Design review of a nanobody against a Rhizobium DUF982 protein

The target was a DUF982 domain-containing protein from Rhizobium.

Target sequence, possibly one domain of the protein: MNWHRSDNFAPLILVFHGQQKYRQIRSLRQMAEVLIAAWPSFDGEEYLTAAKICLDAHLGTCSVNEARIALIRAAAEANIPVITVVPAICDEQSSIVEGGASLVKGVHSA

Starting nanobody, numbered sequentially like the target: QVQLVESGGGVVQTGDSLMLSCTVSGHISSNYLMGWFRQTPRKQREFVAAINSIGSLTIYGNSVKGRFTVSRDNAKNMVYLRMNSLKPEDTAVYFCAVHDAGYGKGLSEEDFDYWGQGTQVTVSS

Predicted complex (target, then binder):
């Protein structure tokens, strides 16, 4: 199956209460990991939808962006705050692109 | 108290299939994760596969993806690891582990609360 970074999406940061743990999610693999291991309940409607869409996106039957949106909804259902990371504006012709890492702290409420 | 017992290990040839079982007994919350890890003598335990308590999501280590399948039987409180297309590199002690309901936990060895004693799998060339 596909082993490329085609499974990546615009990063999200999930904020887990009580431990001040920030979990950056930028791929279908990381989405699956957080859903399987870090969720407080496995029976939420949005959780189950996100699990299904994550699998569908891995199989190529829906887009990776649809999976990202489903994760945001599942996090809202579970009261897990989400921080949306905005990519930097880059000079793409003659400059080094440095946007991703320095912009992780961008905040957009969902 | 939670007890985990692995079974099904053995010696097989390259290319063979083998199925490991893990029986879970004792008191576990309704939200838990069953994981399989493996260990060779010179390495840390490597994550192999996991399945949540309702079976809605599975995840695999990169080295076994496409060859191994984790599944569960709710009626028997059992979790299985079917290992196909076995290679000598799969030789290890395989451990079943339980990750009891965890907000903000991960798939690291230290996230798992209960462990079995392990079962040896040896794949001959």
């Amino acid at each position: 199956m596909n082993w490329h970074r085609s499974d990546n999406f615009a990063p999200l940061i999930l904020v887990f209460h009580g431990q001040q743990k920030y979990r950056q999610i930028r791929s279908l693999r990381q989405m699956a990991e957080v859903l399987i291991a870090a969720w407080p309940s496995f029976d939420g409607e949005e959780y189950l939808t996100a699990a299904k869409i994550c699998l569908d996106a891995h199989l190529g039957t829906c887009s990776v962006n649809e999976a990202r949106i489903a994760l945001i909804r599942a996090a809202a259902e579970a009261n897990i705050p989400v921080i949306t990371v905005v990519p930097a504006i880059c000079d793409e012709q003659s400059s080094i692109v440095e946007g991703g890492a320095s912009l992780v702290k961008g905040v957009h409420s969902a | 108290q939670v007890q985990l017992v692995e079974s099904g290990g053995g010696v097989v040839q390259t290319g063979d299939s083998l199925m490991l079982s893990c029986t879970v007994s004792g008191h576990i919350s309704s939200n838990y994760l069953m994981g399989w890890f493996r260990q060779t003598p010179r390495k840390q335990r490597e994550f192999v596969a996991a399945i949540n308590s309702i079976g809605s999501l599975t995840i695999y280590g990169n080295s076994v993806k496409g060859r191994f399948t984790v599944s569960r039987d709710n009626a028997k409180n059992m979790v299985y690891l079917r290992m196909n297309s076995l290679k000598p590199e799969d030789t290890a002690v395989y451990f079943c582990a339980v990750h009891d309901a965890g907000y903000g936990k991960g798939l690291s060895e230290e996230d798992f609360d209960y462990w079995g004693q392990g079962t040896q799998v040896t794949v001959s060339s």

All structures and binding outcomes here are computed predictions of the interface, and none was checked by experiment.

The first round combined I54Y in CDR2 with G102I in CDR3, and the predicted binding call was a loss. Binder Y54 kept isoleucine's contact with target F42 and added D43. Binder I102 only grazed target A38 and W39, as the glycine had, and no longer reached A37. The added bulk bought little, though these contacts do not explain the loss. The starting design remained the current lead.

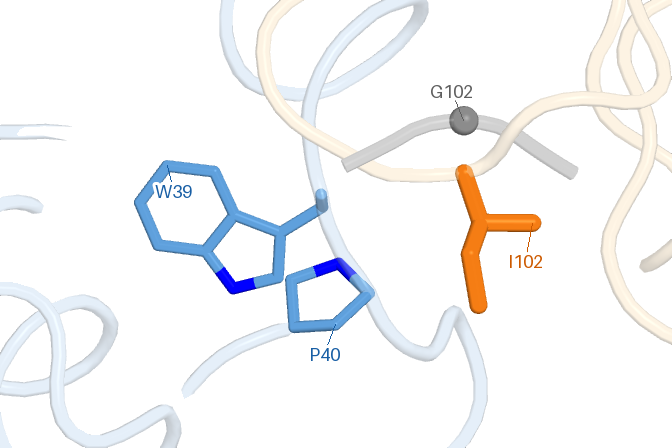
G102I beside target W39 and P40, with the old side chain gray, the new one orange and target residues blue. In every panel, a dashed line is a polar contact in that particular model; the discussion ignores those that don't recur across predictions.

In the model, N31H in CDR1 appeared to leave the binder better at binding the target. The asparagine had hydrogen-bonded to the backbone of target P40 and rested against F42. Histidine bonded to the W39 backbone instead and lay along P40, S41 and F42, while binder A101 and G102 picked up contacts with target A37. A flat ring that also hydrogen-bonds probably suits this target loop because it covers more of it. N31H was carried forward.

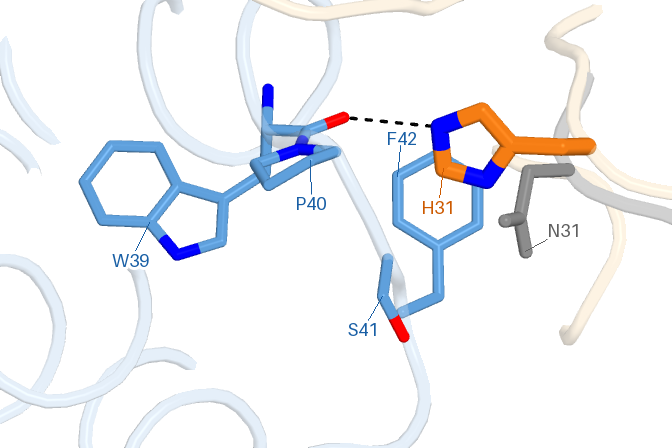
N31H with target W39, P40, S41 and F42.

With L57D, Y103R, G104P and L107I assessed together, the binder was predicted to underperform the current lead by a wide margin. No reliable pose emerged. In the lead, binder L57 in CDR2 had sat against nonpolar target L35, I36 and A51, an unpromising place for a charge. In CDR3, Y103 had touched target F16 and H17, L107 had touched E33, I36 and A37, and G104 had made backbone hydrogen bonds to R23 and A38 that proline could disrupt. Any of the four could have been responsible, and all were dropped.

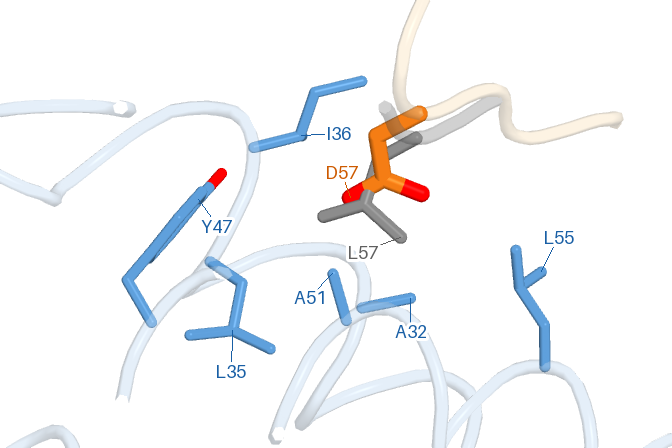
L57D, overlaid on the earlier pose, with target A32, L35, I36, Y47, A51 and L55.

The next round modeled S29P, L33V, Y103P and G104D, which together appeared to enhance binding. Binder position 29 made no stable contact before or after, and V33 kept target I36 but let go of A37. Binder P103 retained target F16, traded H17 for K21 and made a backbone hydrogen bond to R23, while D104 lost the glycine's bonds and only brushed K21 and R23. Elsewhere the binder gained contact with target D43 and lost R29. CDR3 seemed to have resettled, but no single change could be credited. All four entered the current lead.

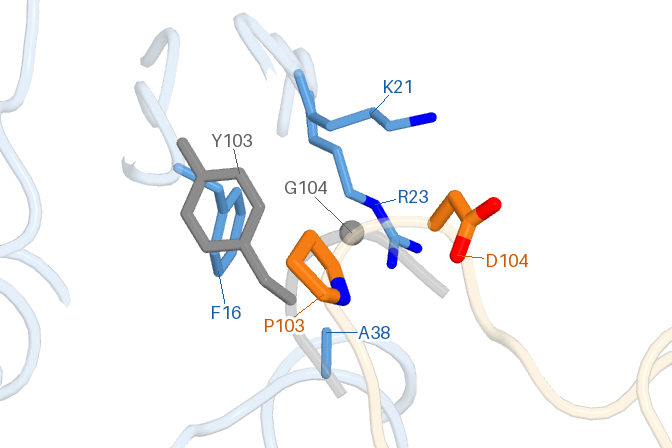
Y103P and G104D with target F16, K21, R23 and A38, the old binder overlaid on the new pose.

For L57R alone, the predicted call was a large loss. The leucine had nestled against target L35, I36 and A51, and with arginine the binder could not be placed with confidence. This patch between two target helices probably cannot accommodate a long, charged side chain. The lead kept leucine.

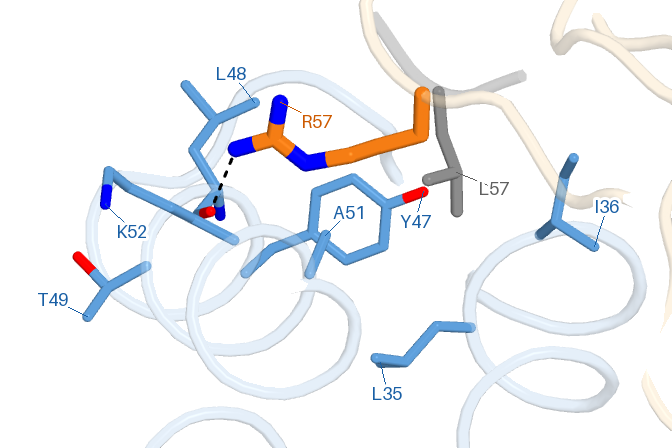
L57R with target L35, I36, Y47, L48, A51 and K52.

The pairing of L57F and D100E appeared, in the model, to make the nanobody a better binder. F57 preserved leucine's contacts and extended to target A32, while binder V33 regained target A37 and D104 settled against K21. Binder position 100 had no lasting contact as either acid. Fuller filling of the nonpolar patch was the likelier explanation, although the round did not isolate it. Both changes were kept.

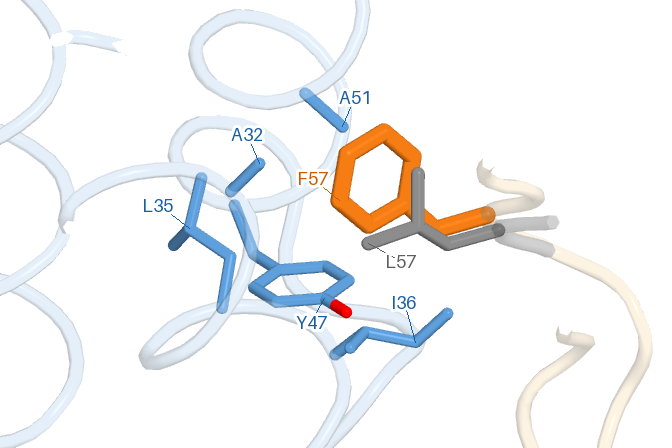
L57F with target A32, L35, I36, Y47 and A51.

Assessed with F57K and P103Y, the binder fell far short of the current lead in predicted binding, and its pose was uncertain. Lysine put a charge where phenylalanine had covered target A32, L35, I36 and A51. Tyrosine had occupied binder position 103 in earlier leads, so suspicion fell mainly on lysine, in keeping with the arginine result. Neither was retained.

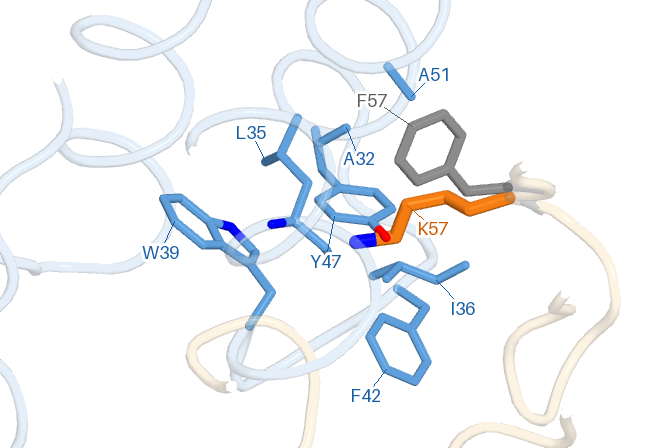
F57K, overlaid on the earlier pose, with target A32, L35, I36, Y47 and A51.

Modeling V33Y with P103W suggested enhanced binding. Binder Y33 in CDR1 touched target I36 and A37, as valine had. W103 kept the backbone bond to target R23 and lay against F16, K21 and R23, so its broad ring may have benefited from both an aromatic neighbor and the long stems of two basic side chains. CDR2 also shifted: binder A50 reached target I36, F57 reached C54, and I59 left I36 and gained L55. Binder H99 lost target A37, and K65 lost a hydrogen bond to H58. The pair shared the credit and joined the current lead.

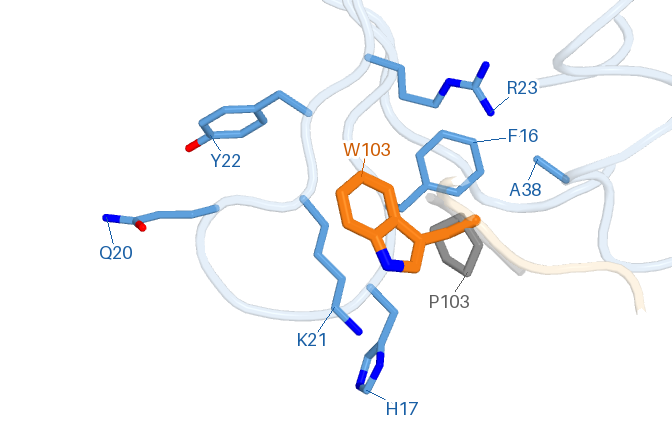
P103W with target F16, H17, Q20, K21, Y22, R23 and A38.

The computed call for I59Q in CDR2 was a heavy loss. The isoleucine had bridged target A32, L55 and H58 across the two helices, and the glutamine variant had no dependable pose. A polar amide was presumably a poor substitute on this largely nonpolar surface. I59 stayed.

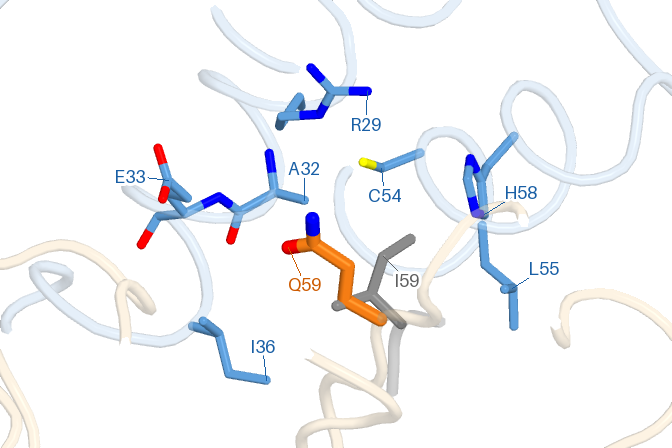
I59Q, overlaid on the earlier pose, with target A32, E33, I36, C54, L55 and H58.

Together, Y33H, I54L, S56G and G102Y appeared to leave the modeled binder much worse at binding. No trustworthy pose remained to inspect. The changes altered the binder's packing on target I36 and A37 (Y33) and on F42 and D43 (I54), as well as its hydrogen bonds to the backbones of F42 (S56) and A37 (G102). Tyrosine may have crowded the close approach that glycine allowed, but the causes could not be separated. The lead was unchanged.

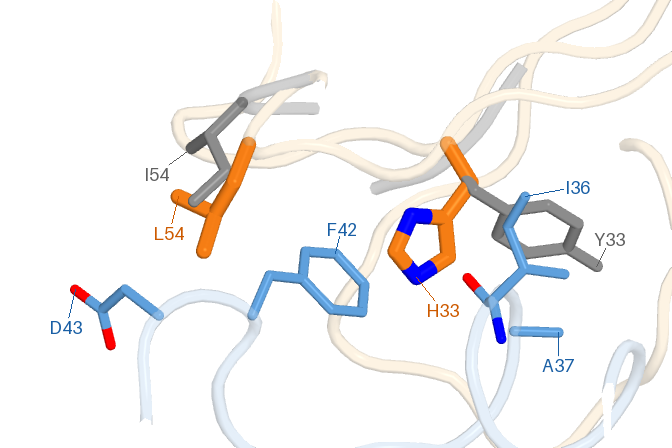
I54L and Y33H, overlaid on the earlier pose, with target I36, A37, F42 and D43.

Assessed alone, N52S in CDR2 was predicted to perform far below the current lead. Serine still touched target F42 and added I36, but lost asparagine's hydrogen bond to Y47. Binder H31 also lost its bonds to the target W39 and P40 backbones. The longer amide probably both reached Y47 and helped keep the neighboring loop seated, and N52 was retained.

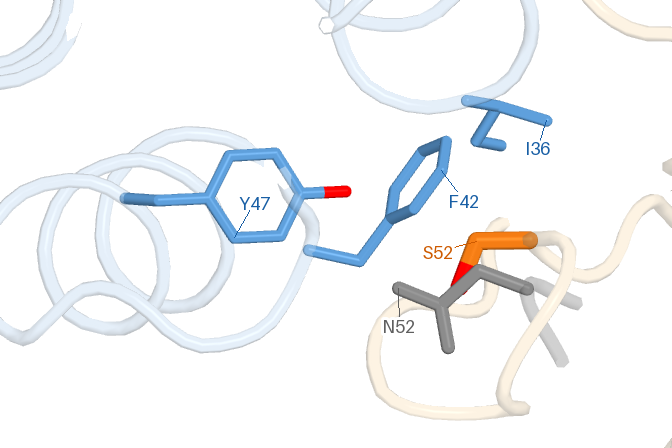
N52S with target I36, F42 and Y47.

Next came S56N with S108T, which appeared to impair modeled binding severely. Binder N56 kept the bond to the target F42 backbone and added contact with L48, while T108 lost serine's faint touch on target E33. Binder A50 came off target I36, and I59 moved from L55 and H58 to I36. The larger residue at 56 may have displaced CDR2, though the contacts accounted poorly for so large a drop. Both serines stayed.

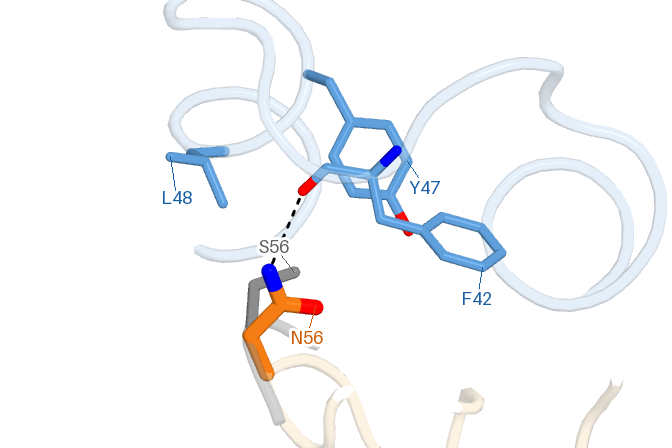
S56N with target F42, Y47 and L48.

For N52L with L107F, the predicted call was a large loss, with no convincing pose. Leucine at binder position 52 could not hydrogen-bond to target Y47, the bond that serine had also lost. Phenylalanine at 107 may additionally have crowded target E33 and I36, where leucine had fitted, but it was not tested alone. Both were discarded.

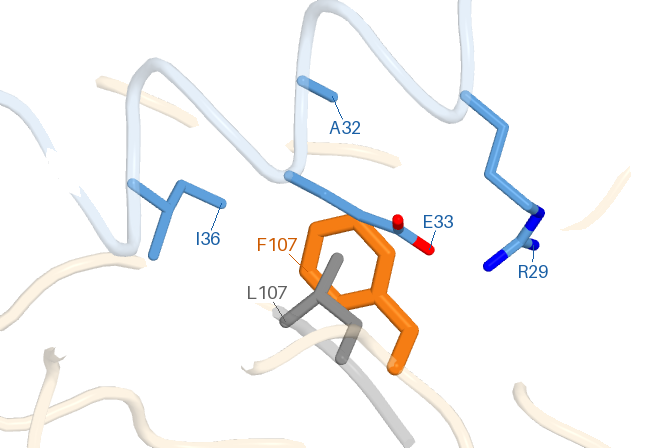
L107F with target R29, A32, E33 and I36.

In the model, H31N and F57L appeared to leave the binder much poorer at binding. Both restored starting residues. Binder N31 touched only target F42, giving up histidine's backbone bonds and its contacts with P40 and S41. L57 stayed on the nonpolar patch, swapping target C54 for L55, while binder A50 lost target I36 and I59 lost L55 and H58. This agreed with the earlier gains without apportioning the loss, and the lead kept both rings.

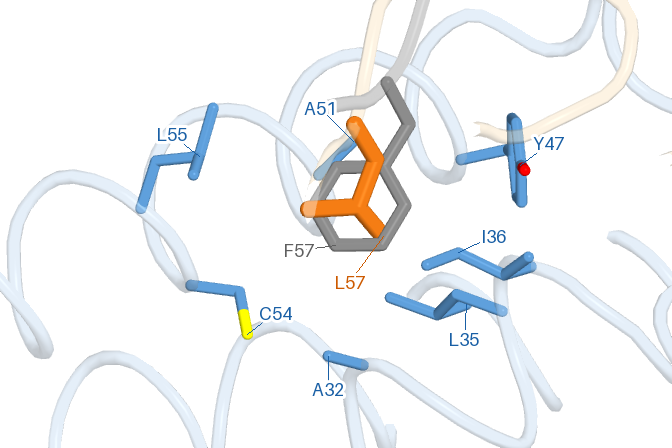
F57L with target A32, L35, I36, Y47, A51, C54 and L55.

Carrying H31W and S56Y, the binder was predicted to underperform the current lead badly and could not be positioned reliably. Binder H31 had hydrogen-bonded to the backbone of target W39 and P40, and S56 to that of F42. Two bulky rings were plausibly too much for such close contacts with one loop, though either might have been enough. Neither was adopted.

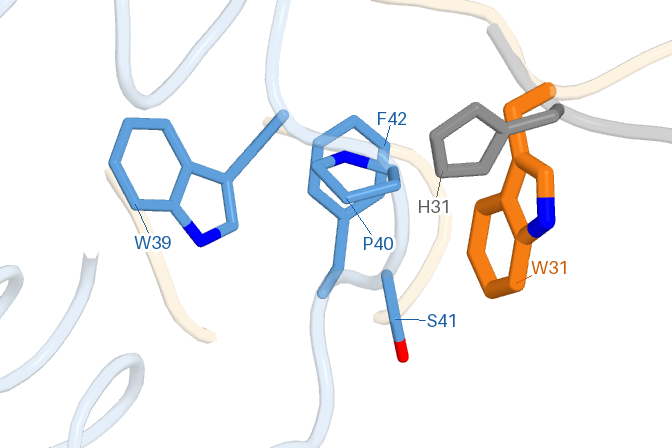
H31W, overlaid on the earlier pose, with target W39, P40, S41 and F42.

Y33H was then modeled with I54G, and the pair appeared to impair binding sharply. Binder H33 kept target I36 and A37 and added hydrogen bonds to their backbones. G54, however, lost target D43 and scarcely reached F42. Despite a few new CDR2 contacts, binder H31 lost its bond to target W39 and its packing on P40 and S41. A loosened hold on that loop may have outweighed the new bonds, but neither change was isolated. The current lead stood.

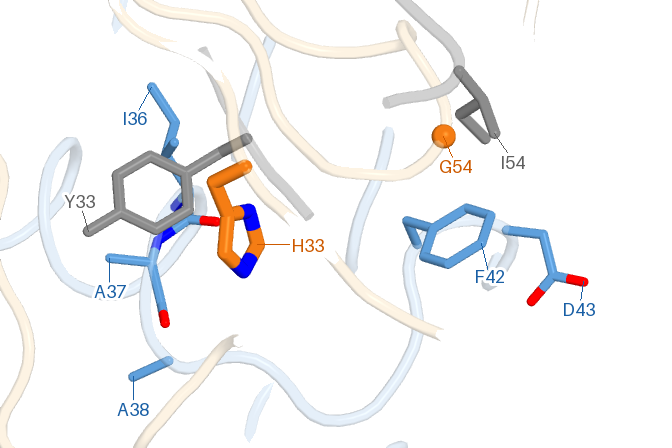
Y33H and I54G with target I36, A37, A38, F42 and D43.

The best design overall was the lead established by V33Y and P103W. It differed from the start by S29P, N31H, L33Y, L57F, D100E, Y103W and G104D, and was predicted to bind far better, with a confidently modeled interface.

Final sequence: QVQLVESGGGVVQTGDSLMLSCTVSGHIPSHYYMGWFRQTPRKQREFVAAINSIGSFTIYGNSVKGRFTVSRDNAKNMVYLRMNSLKPEDTAVYFCAVHEAGWDKGLSEEDFDYWGQGTQVTVSS

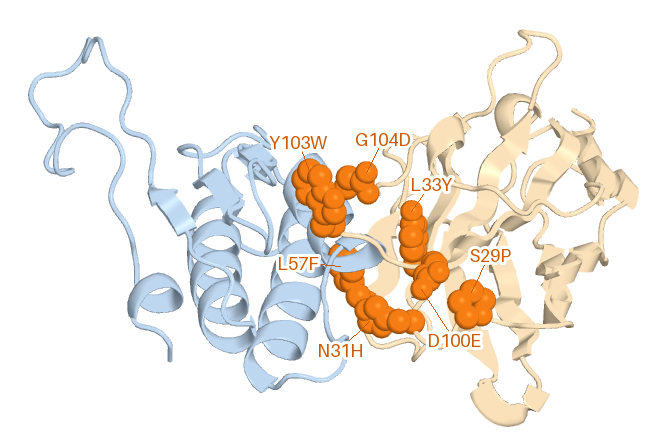
The final complex, with the target pale blue, the binder pale orange and side chains that differ from the start as orange spheres.

The predictions favored nonpolar cover for the target's two helices, with phenylalanine at binder position 57 against A32, L35, I36, A51 and C54, and isoleucine at 59 against A32, L55 and H58. Around the target's W39 to D43 loop, they favored well-fitted hydrogen-bonding residues: binder H31 and S56 for its backbone, and N52 for nearby Y47, with I54 packing on F42. The preferences at 31, 52 and 59 had support from single changes, as did avoiding arginine at 57.

On evidence from combined changes only, the predictions also favored binder Y33 and L107 on the helix around target I36, glycine at 102 beside A37, and tryptophan at 103 against F16, K21 and R23. They argued against charge at 57, a polar amide at 59 and losing the bond to target Y47, and more tentatively against extra bulk at 56 or 102 and removing the side chain at 54.